# A helical minibinder against a Bacillota FMN reductase-like protein

The surface covered by the binder combined helices, a short stretch of strand and a long loop, with methionines and exposed backbone lying among mostly acidic side chains. It belonged to an NADPH-dependent FMN reductase-like domain-containing protein from Bacillota, and the 79-residue minibinder met it with two helices.

Target sequence: MGILVVSGDPTGKGKVNELLSLIAEHTSDGVDFISLKDYDIGYCRGCFGCVDDNQCVVQDDWTQIGDKVKEADTLVLGIPTYYGAAFGINALMHSFLERWFSLRHKGIKLNLKKVILVIVSGGEHEDKAASYLQTFFQMYHGIDEKNIEVISARGSIPCLVCGEGETCPVSFVIQMMGEGVKITEDMIPTIKDQPEIIERSKNICRGAL

Starting binder: GLADRLQRRIYDKNAEIAHFSKVMRSYKRQTREAQDAGDSPGEVGMIQNQHQRAKNHRAVSRRQRAGVQRAYARAKAAQ

A model of the two together, with the target as the first chain:
Amino acid sequence: MGILVVSGDPTGKGKVNELLSLIAEHTSDGVDFISLKDYDIGYCRGCFGCVDDNQCVVQDDWTQIGDKVKEADTLVLGIPTYYGAAFGINALMHSFLERWFSLRHKGIKLNLKKVILVIVSGGEHEDKAASYLQTFFQMYHGIDEKNIEVISARGSIPCLVCGEGETCPVSFVIQMMGEGVKITEDMIPTIKDQPEIIERSKNICRGAL
Amino acid sequence: GLADRLQRRIYDKNAEIAHFSKVMRSYKRQTREAQDAGDSPGEVGMIQNQHQRAKNHRAVSRRQRAGVQRAYARAKAAQ
């Protein structure tokens, strides 16, 4: 019985993975760490080939990862967001969660007792992603709300890191700071600047009394 | 629950305030560098205006945090 960590970080080097690593380093339990960017998991085809045996018939990496989901008692999801509240979670995480359809039929009971949602966004939009993910786990997979934890952290807006934020006609940095703005690396938000999130991440999977 | 959501909002405002404080330090440094380089008063003044804008954003964030902190206190008292 262990912790399954699933990262939606498309780069493997972002703030999502930073927080997930912090959680994984501060647990006494075994950790299985899956970075979705390294796996071939397509979207659900809606074919219903999984109804009789809870096994998706689409041959890709879901087979291996779905088996890990069935065995886990604690799941940690690392969730980058795109376009704030408009999209919520990114496509990598969305495709992974769609495949959970195969685990729904006939009231199959997962071993899952606790879910931790680690959400990184450029603003106050994480509540929408948290809410619909809580609905996903509660309504469709039977995880009580008290067993779903949310860690939300501030990430960077894209205009600070894309290389064009000083001149772009749609730059949020120019909108906030004015024409002629100079963007430097020390203006980029860091996890280091969010000590409450660091503390929570260190303690959220500390399993022993 | 409501208290948990409000606490996350307080933490987000703490992060936002810290971020604008970093941005303000960056523009203060840039002002000194521009002055030392002999840049025109107009160029220096532009950077000083950006510093003031960051300061104004931080003040807004601080007021917003105070409001969320009051809502959090009410939610905790009702438990």
């Amino acid at each position: 019985m262990g912790i399954l960590v699933v990262s939606g970080d498309p780069t493997g080097k972002g703030k999502v993975n930073e927080l997930l690593s912090l959680i994984a380093e501060h647990t006494s339990d075994g950790v299985d760490f899956i970075s979705l960017k390294d796996y071939d998991i397509g979207y659900c085809r809606g074919c219903f080939g999984c109804v009789d045996d809870n096994q998706c018939v689409v041959q890709d990496d879901w087979t291996q990862i779905g088996d890990k989901v069935k065995e886990a008692d604690t799941l940690v999801l690392g969730i980058p967001t795109y376009y704030g509240a408009a999209f919520g979670i990114n496509a990598l995480m969305h495709s992974f969660l769609e495949r959970w359809f195969s685990l729904r039929h006939k009231g199959i009971k997962l071993n899952l007792k606790k879910v931790i949602l680690v959400i990184v966004s450029g603003g106050e939009h994480e509540d929408k992603a948290a809410s619909y993910l809580q609905t996903f786990f509660q309504m469709y997979h039977g995880i009580d709300e008290k067993n779903i934890e949310v860690i939300s952290a501030r990430g960077s807006i894209p205009c600070l890191v894309c290389g064009e934020g000083e001149t772009c006609p749609v730059s949020f940095v120019i909108q906030m700071m004015g024409e002629g703005v100079k963007i430097t690396e020390d203006m980029i938000p860091t996890i280091k600047d969010q000590p409450e999130i660091i503390e929570r991440s260190k303690n959220i999977c500390r399993g022993a009394l | 629950g409501l208290a948990d959501r409000l606490q996350r909002r307080i933490y987000d405002k703490n992060a936002e305030i810290a971020h604008f404080s970093k941005v303000m330090r960056s523009y203060k440094r840039q002002t000194r560098e521009a002055q030392d380089a002999g840049d025109s008063p107009g160029e220096v003044g532009m950077i000083q205006n950006q510093h003031q804008r960051a300061k104004n954003h931080r003040a807004v964030s601080r007021r917003q945090r105070a409001g969320v902190q009051r809502a959090y206190a009410r939610a905790k008292a009702a438990q």

All structures and binding outcomes described here were computed, not measured. Each mutant was built on and compared with the reference, the best design up to that point. Edits always refer to the binder, and residues numbered above 79 belong to the target.

## 1. R53N

Arg53, on binder helix 2, rested against the target's Met177 and Gly178. The R53N mutant was predicted to bind far worse. It had no reliable placement on the target, perhaps because asparagine was too short to cover these residues.

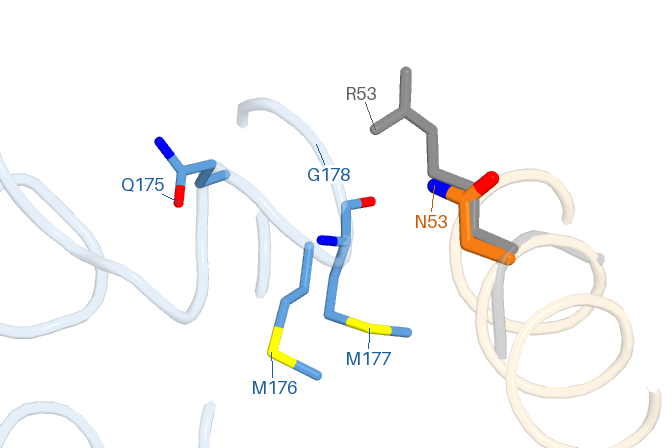
R53N overlaid on the reference pose near target residues Gln175 to Gly178, with the old side chain gray, the new one orange and the target blue. The close-ups each come from a single predicted structure, whose polar contacts are dashed; the discussion ignores those that don't recur across predictions.

## 2. V23A

Val23, on helix 1, touched the target's Met187. With alanine there, the binder's modelled hold was much looser. No dependable pose emerged, suggesting that valine's branched side chain supplied necessary nonpolar packing.

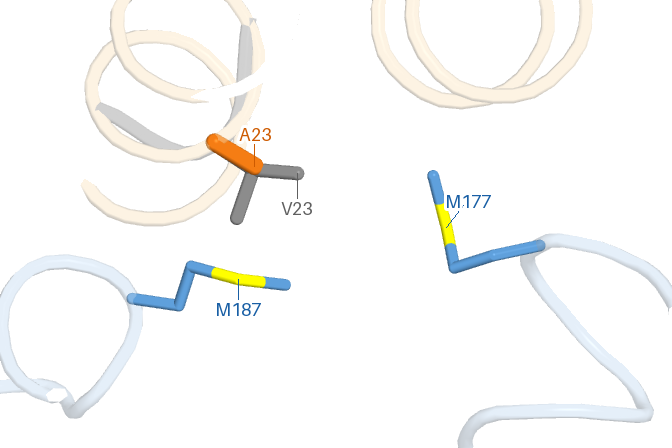
V23A overlaid on the reference pose beside target Met177 and Met187.

## 3. D12S

Asp12, on helix 1, formed a salt bridge with target Arg154 but lay near the like charges of Glu124 and Glu126. With D12S in place, the binder roughly matched the reference in predicted affinity, and the edit was not kept. Serine hydrogen-bonded to Glu126 and Arg154, while binder Arg53 gained hydrogen bonds to the backbone of Gln175 and Met176. Relief from repulsion may have offset the lost salt bridge.

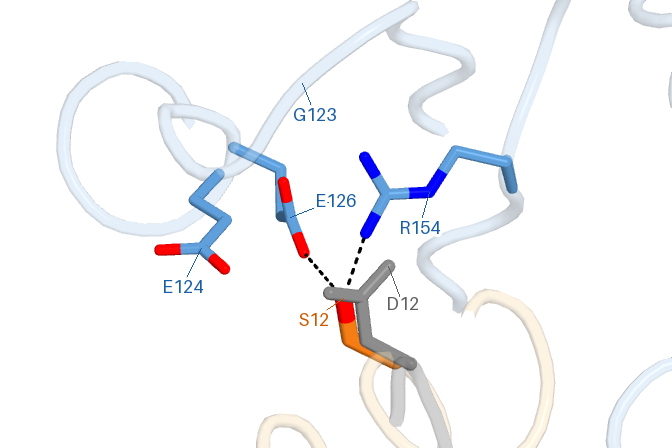
D12S among target Gly123, Glu124, Glu126 and Arg154.

## 4. R9L+K13L+E16Q

Along helix 1, Arg9 paired with target Asp127, Lys13 with Glu124, and Glu16 with Arg154, although Glu16 also lay near Glu124. Taken together, the edits were expected to leave the binder far less tightly bound. No convincing complex formed. Removing the salt bridges was a plausible cause, but no single edit could be blamed.

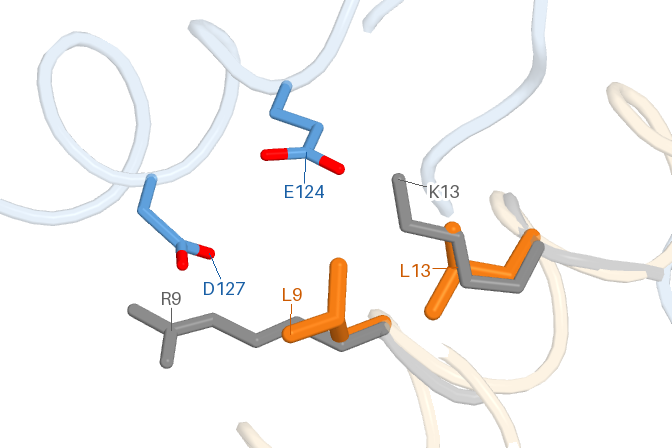
R9L and K13L overlaid on the reference pose near target Glu124 and Asp127.

## 5. R53E

This edit reversed the charge of Arg53, the helix 2 residue lying against target Met177 and Gly178. In silico, R53E lowered affinity sharply, and the pose became uncertain. Like asparagine, glutamate probably lacked the necessary reach, and its charge may also have suited the acidic surface poorly.

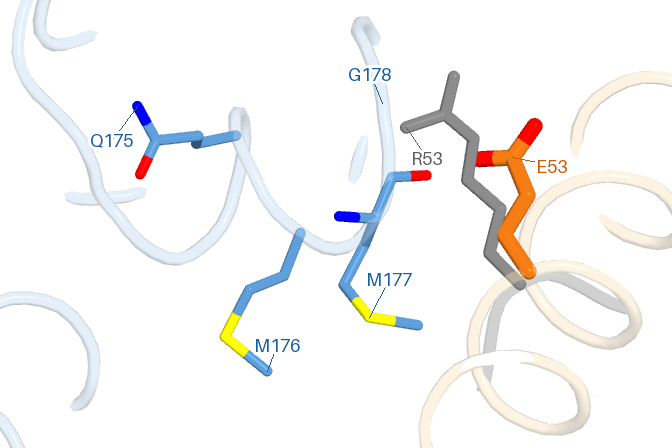
R53E overlaid on the reference pose near target residues Gln175 to Gly178.

## 6. E16Q+K22S+A54T

On helix 1, Glu16 paired with target Arg154, while Lys22 paired with Asp193 and hydrogen-bonded to the backbone of Asp186 and Ile188. Ala54, on helix 2, only grazed Met177. The prediction marked this mutant as a worse binder.

Gln16 still touched Arg154, Ser22 kept the Asp186 backbone bond alone, and Thr54 remained marginal. The lost salt bridges likely outweighed new packing by binder His19 on Ile188 and Ser26 on Asp186, though the edits' effects were not separated.

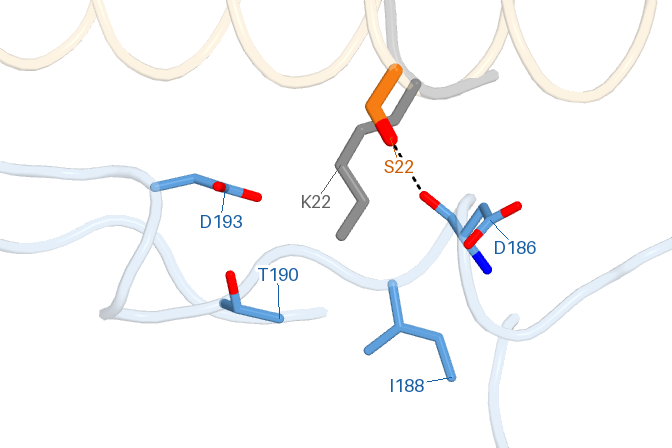
K22S beside target Asp186, Ile188, Thr190 and Asp193.

## 7. N14Q+A15K+Y27E

On helix 1, Asn14 hydrogen-bonded to target Glu196, Ala15 touched Gln194, and Tyr27 lay against Met177 and Met187. The mutant was predicted to bind far worse and could not be placed reliably. A carboxylate between methionines may have been costly, as may the longer side chains at positions 14 and 15.

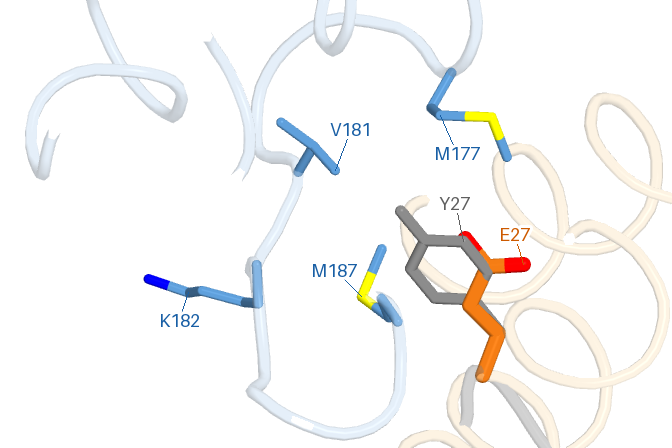
Y27E overlaid on the reference pose among target Met177, Val181, Lys182 and Met187.

## 8. R9A

Arg9, the helix 1 partner of target Asp127, was shortened to alanine. The computed effect was a much looser hold, with no well-defined pose. This isolated edit suggested that the salt bridge mattered, and that losing Arg9 could have sufficed to impair the fourth mutant.

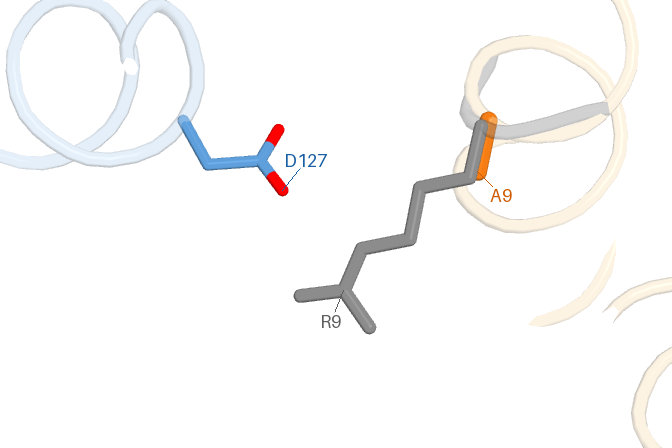
R9A overlaid on the reference pose opposite target Asp127.

## 9. Q50N

Gln50, on helix 2, hydrogen-bonded to the backbone of target Glu179 and touched Val181. With Q50N in place, the binder far outperformed the reference in predicted binding and became the new reference.

Asn50 kept those contacts and added a hydrogen bond to the Met177 backbone. Elsewhere, binder Ala15 gained packing against Arg154 and Phe20 against Met177, while Lys22 shifted its packing from Asp186 to Asp193. The shorter amide probably fitted the loop backbone better, letting both helices settle against the target.

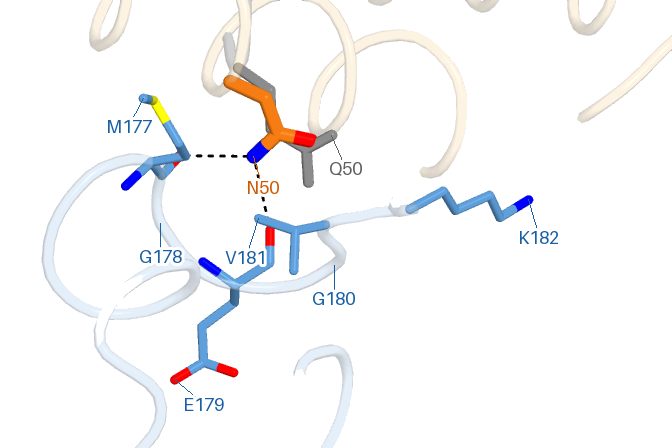
Q50N against target residues Met177 to Lys182.

## 10. Y11V

Tyr11, on helix 1, lay against the target's helical Glu196 and Ile197. Taken alone, Y11V was expected to weaken binding greatly. Valine still touched both residues, but binder Ala15 lost contact with Arg154, and Lys22 lost its Ile188 backbone bond and moved its packing back to Asp186. The large ring may have helped to position the whole helix.

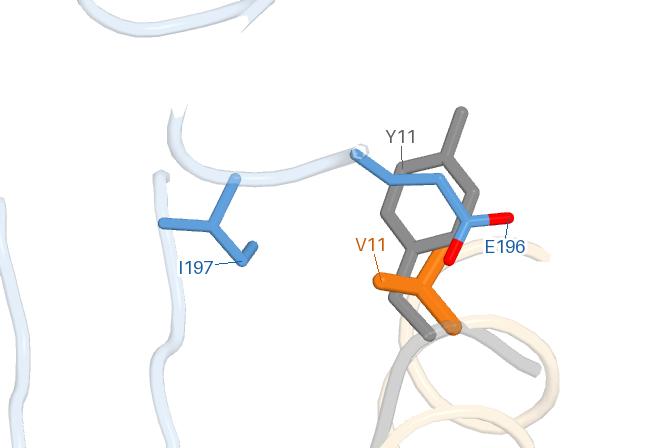
Y11V beside target Glu196 and Ile197.

## 11. K22Y+S26L+N49Y

On helix 1, Lys22 engaged target Asp193 and the Ile188 backbone, while Ser26 hydrogen-bonded to Thr184 and Asp186 and touched Met187. Asn49, on helix 2, brushed Met177 and Gly178. In silico, the combination lowered affinity steeply and left no trustworthy pose. Bulky replacements probably disrupted the polar contacts along the loop, although their individual costs were unknown.

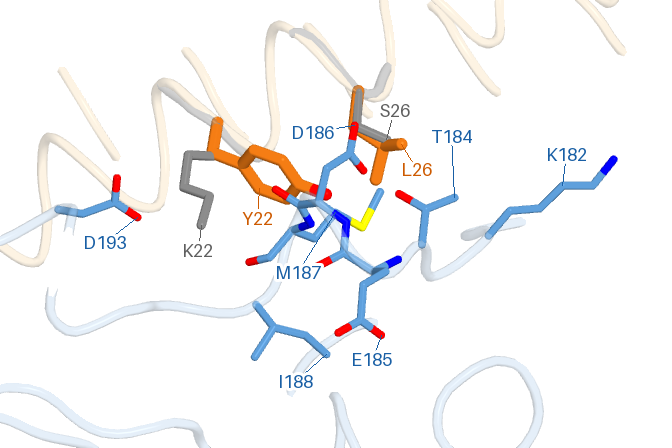
K22Y and S26L overlaid on the reference pose near target Thr184, Asp186, Met187, Ile188 and Asp193.

## 12. D12G+K22W+R53H

Asp12 and Lys22, on helix 1, formed salt bridges with target Arg154 and Asp193, respectively. Arg53, on helix 2, bonded to the backbone of Gln175 and Met176 and covered Met177 and Gly178. The predicted verdict was a far worse binder, with an unresolved pose. Losing Lys22 or Arg53 had accompanied earlier setbacks, and glycine may also have destabilized helix 1.

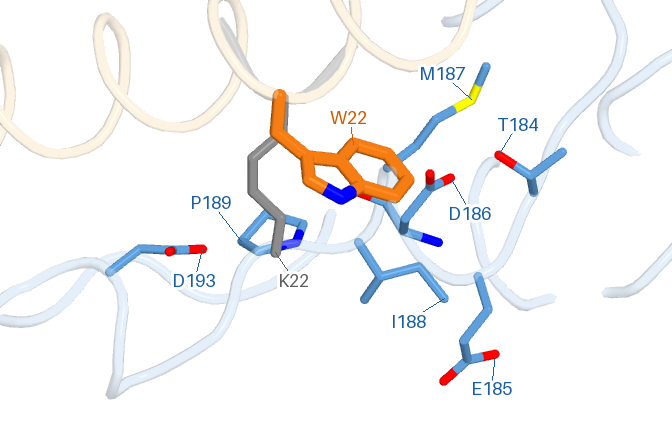
K22W overlaid on the reference pose near target residues Thr184 to Pro189 and Asp193.

## 13. R8K+E16D+R29E

On helix 1, Arg8 paired with target Asp127 and touched Val150, Glu16 paired with Arg154, and Arg29 paired with Asp186. The mutant was computed to bind far worse.

Lys8 preserved the arginine's contacts. Asp16 kept its salt bridge but lost its packing against Arg154 and lay near Glu124, while binder Asp12 lost its own bridge to Arg154. Glu29 made no lasting contact. Both the charge reversal and the disturbance around Arg154 could have contributed.

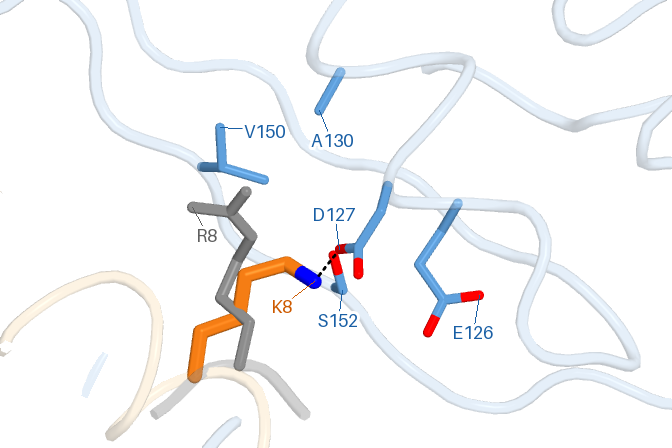
R8K near target Glu126, Asp127, Ala130, Val150 and Ser152.

## 14. Q30W

Gln30, on helix 1, hydrogen-bonded to the backbone of target Lys182. Changing it to tryptophan made the modelled hold much looser. No credible pose remained, possibly because the bulky indole could not reproduce the amide's bond without crowding the loop.

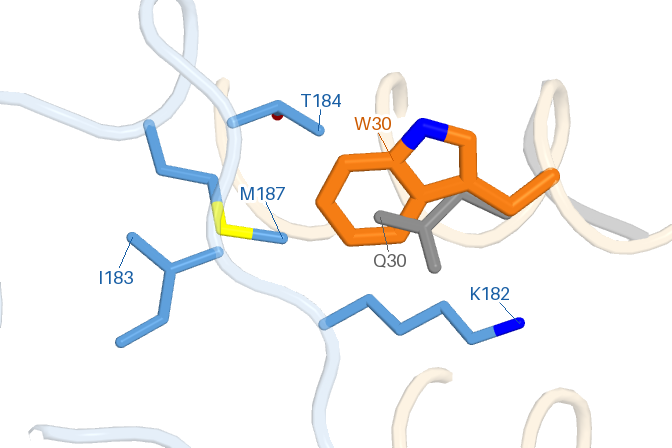
Q30W overlaid on the reference pose beside target Lys182, Ile183, Thr184 and Met187.

## 15. H19F+Y27F+M46R

On helix 1, His19 bonded to the backbone of target Met187 and touched Pro189, while Tyr27 contacted Met177 and Met187. Met46, on helix 2, rested on Glu179 and Gly180. With these edits in place, the binder was predicted to outperform the reference, and all were kept.

Phe19 gave up the hydrogen bond but nestled among Ile157, Leu160, Met176, Met177 and Pro189. Phe27 added Val181 to its contacts, Arg46 packed as methionine had, and binder His57 lost contact with Met177. Fuller burial of nonpolar surface likely explained the gain, though no edit was tested alone.

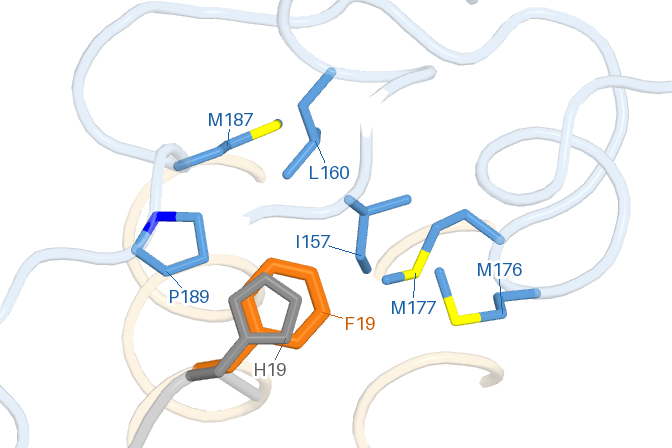
H19F among target Ile157, Leu160, Met176, Met177, Met187 and Pro189.

## What the target favored

The best design carried H19F+Y27F+M46R+Q50N. It had a confidently modelled interface and was predicted to bind far better than the starting binder.

Final binder: GLADRLQRRIYDKNAEIAFFSKVMRSFKRQTREAQDAGDSPGEVGRIQNNHQRAKNHRAVSRRQRAGVQRAYARAKAAQ

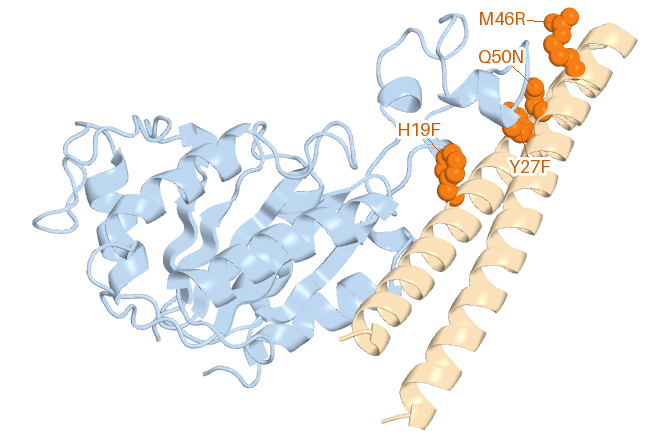
The final complex, with the target pale blue, the binder pale orange and side chains differing from the start shown as orange spheres.

The predictions favored a nonpolar center, with binder Phe19, Phe20, Val23 and Phe27 covering the target's Met176, Met177 and Met187. Around it, they favored polar side chains of the proper length to reach target backbone: a short amide at position 50, glutamine at 30 and arginine at 53. Tyrosine was preferred to valine at 11.

Complementary charges completed the modelled interface, with binder Arg8 facing Asp127, Lys22 facing Asp193, Arg29 facing Asp186, and Asp12 and Glu16 facing Arg154. Most were changed only in combinations, and position 12 tolerated serine. Arg9 mattered in the starting design, although it was not among the final contacts.

The predictions disfavored trimming positions 9, 11, 23 or 53 and placing tryptophan at 30. They also went against combinations that removed salt bridges, added bulk at 22 and 26, or put an acid among the target's methionines.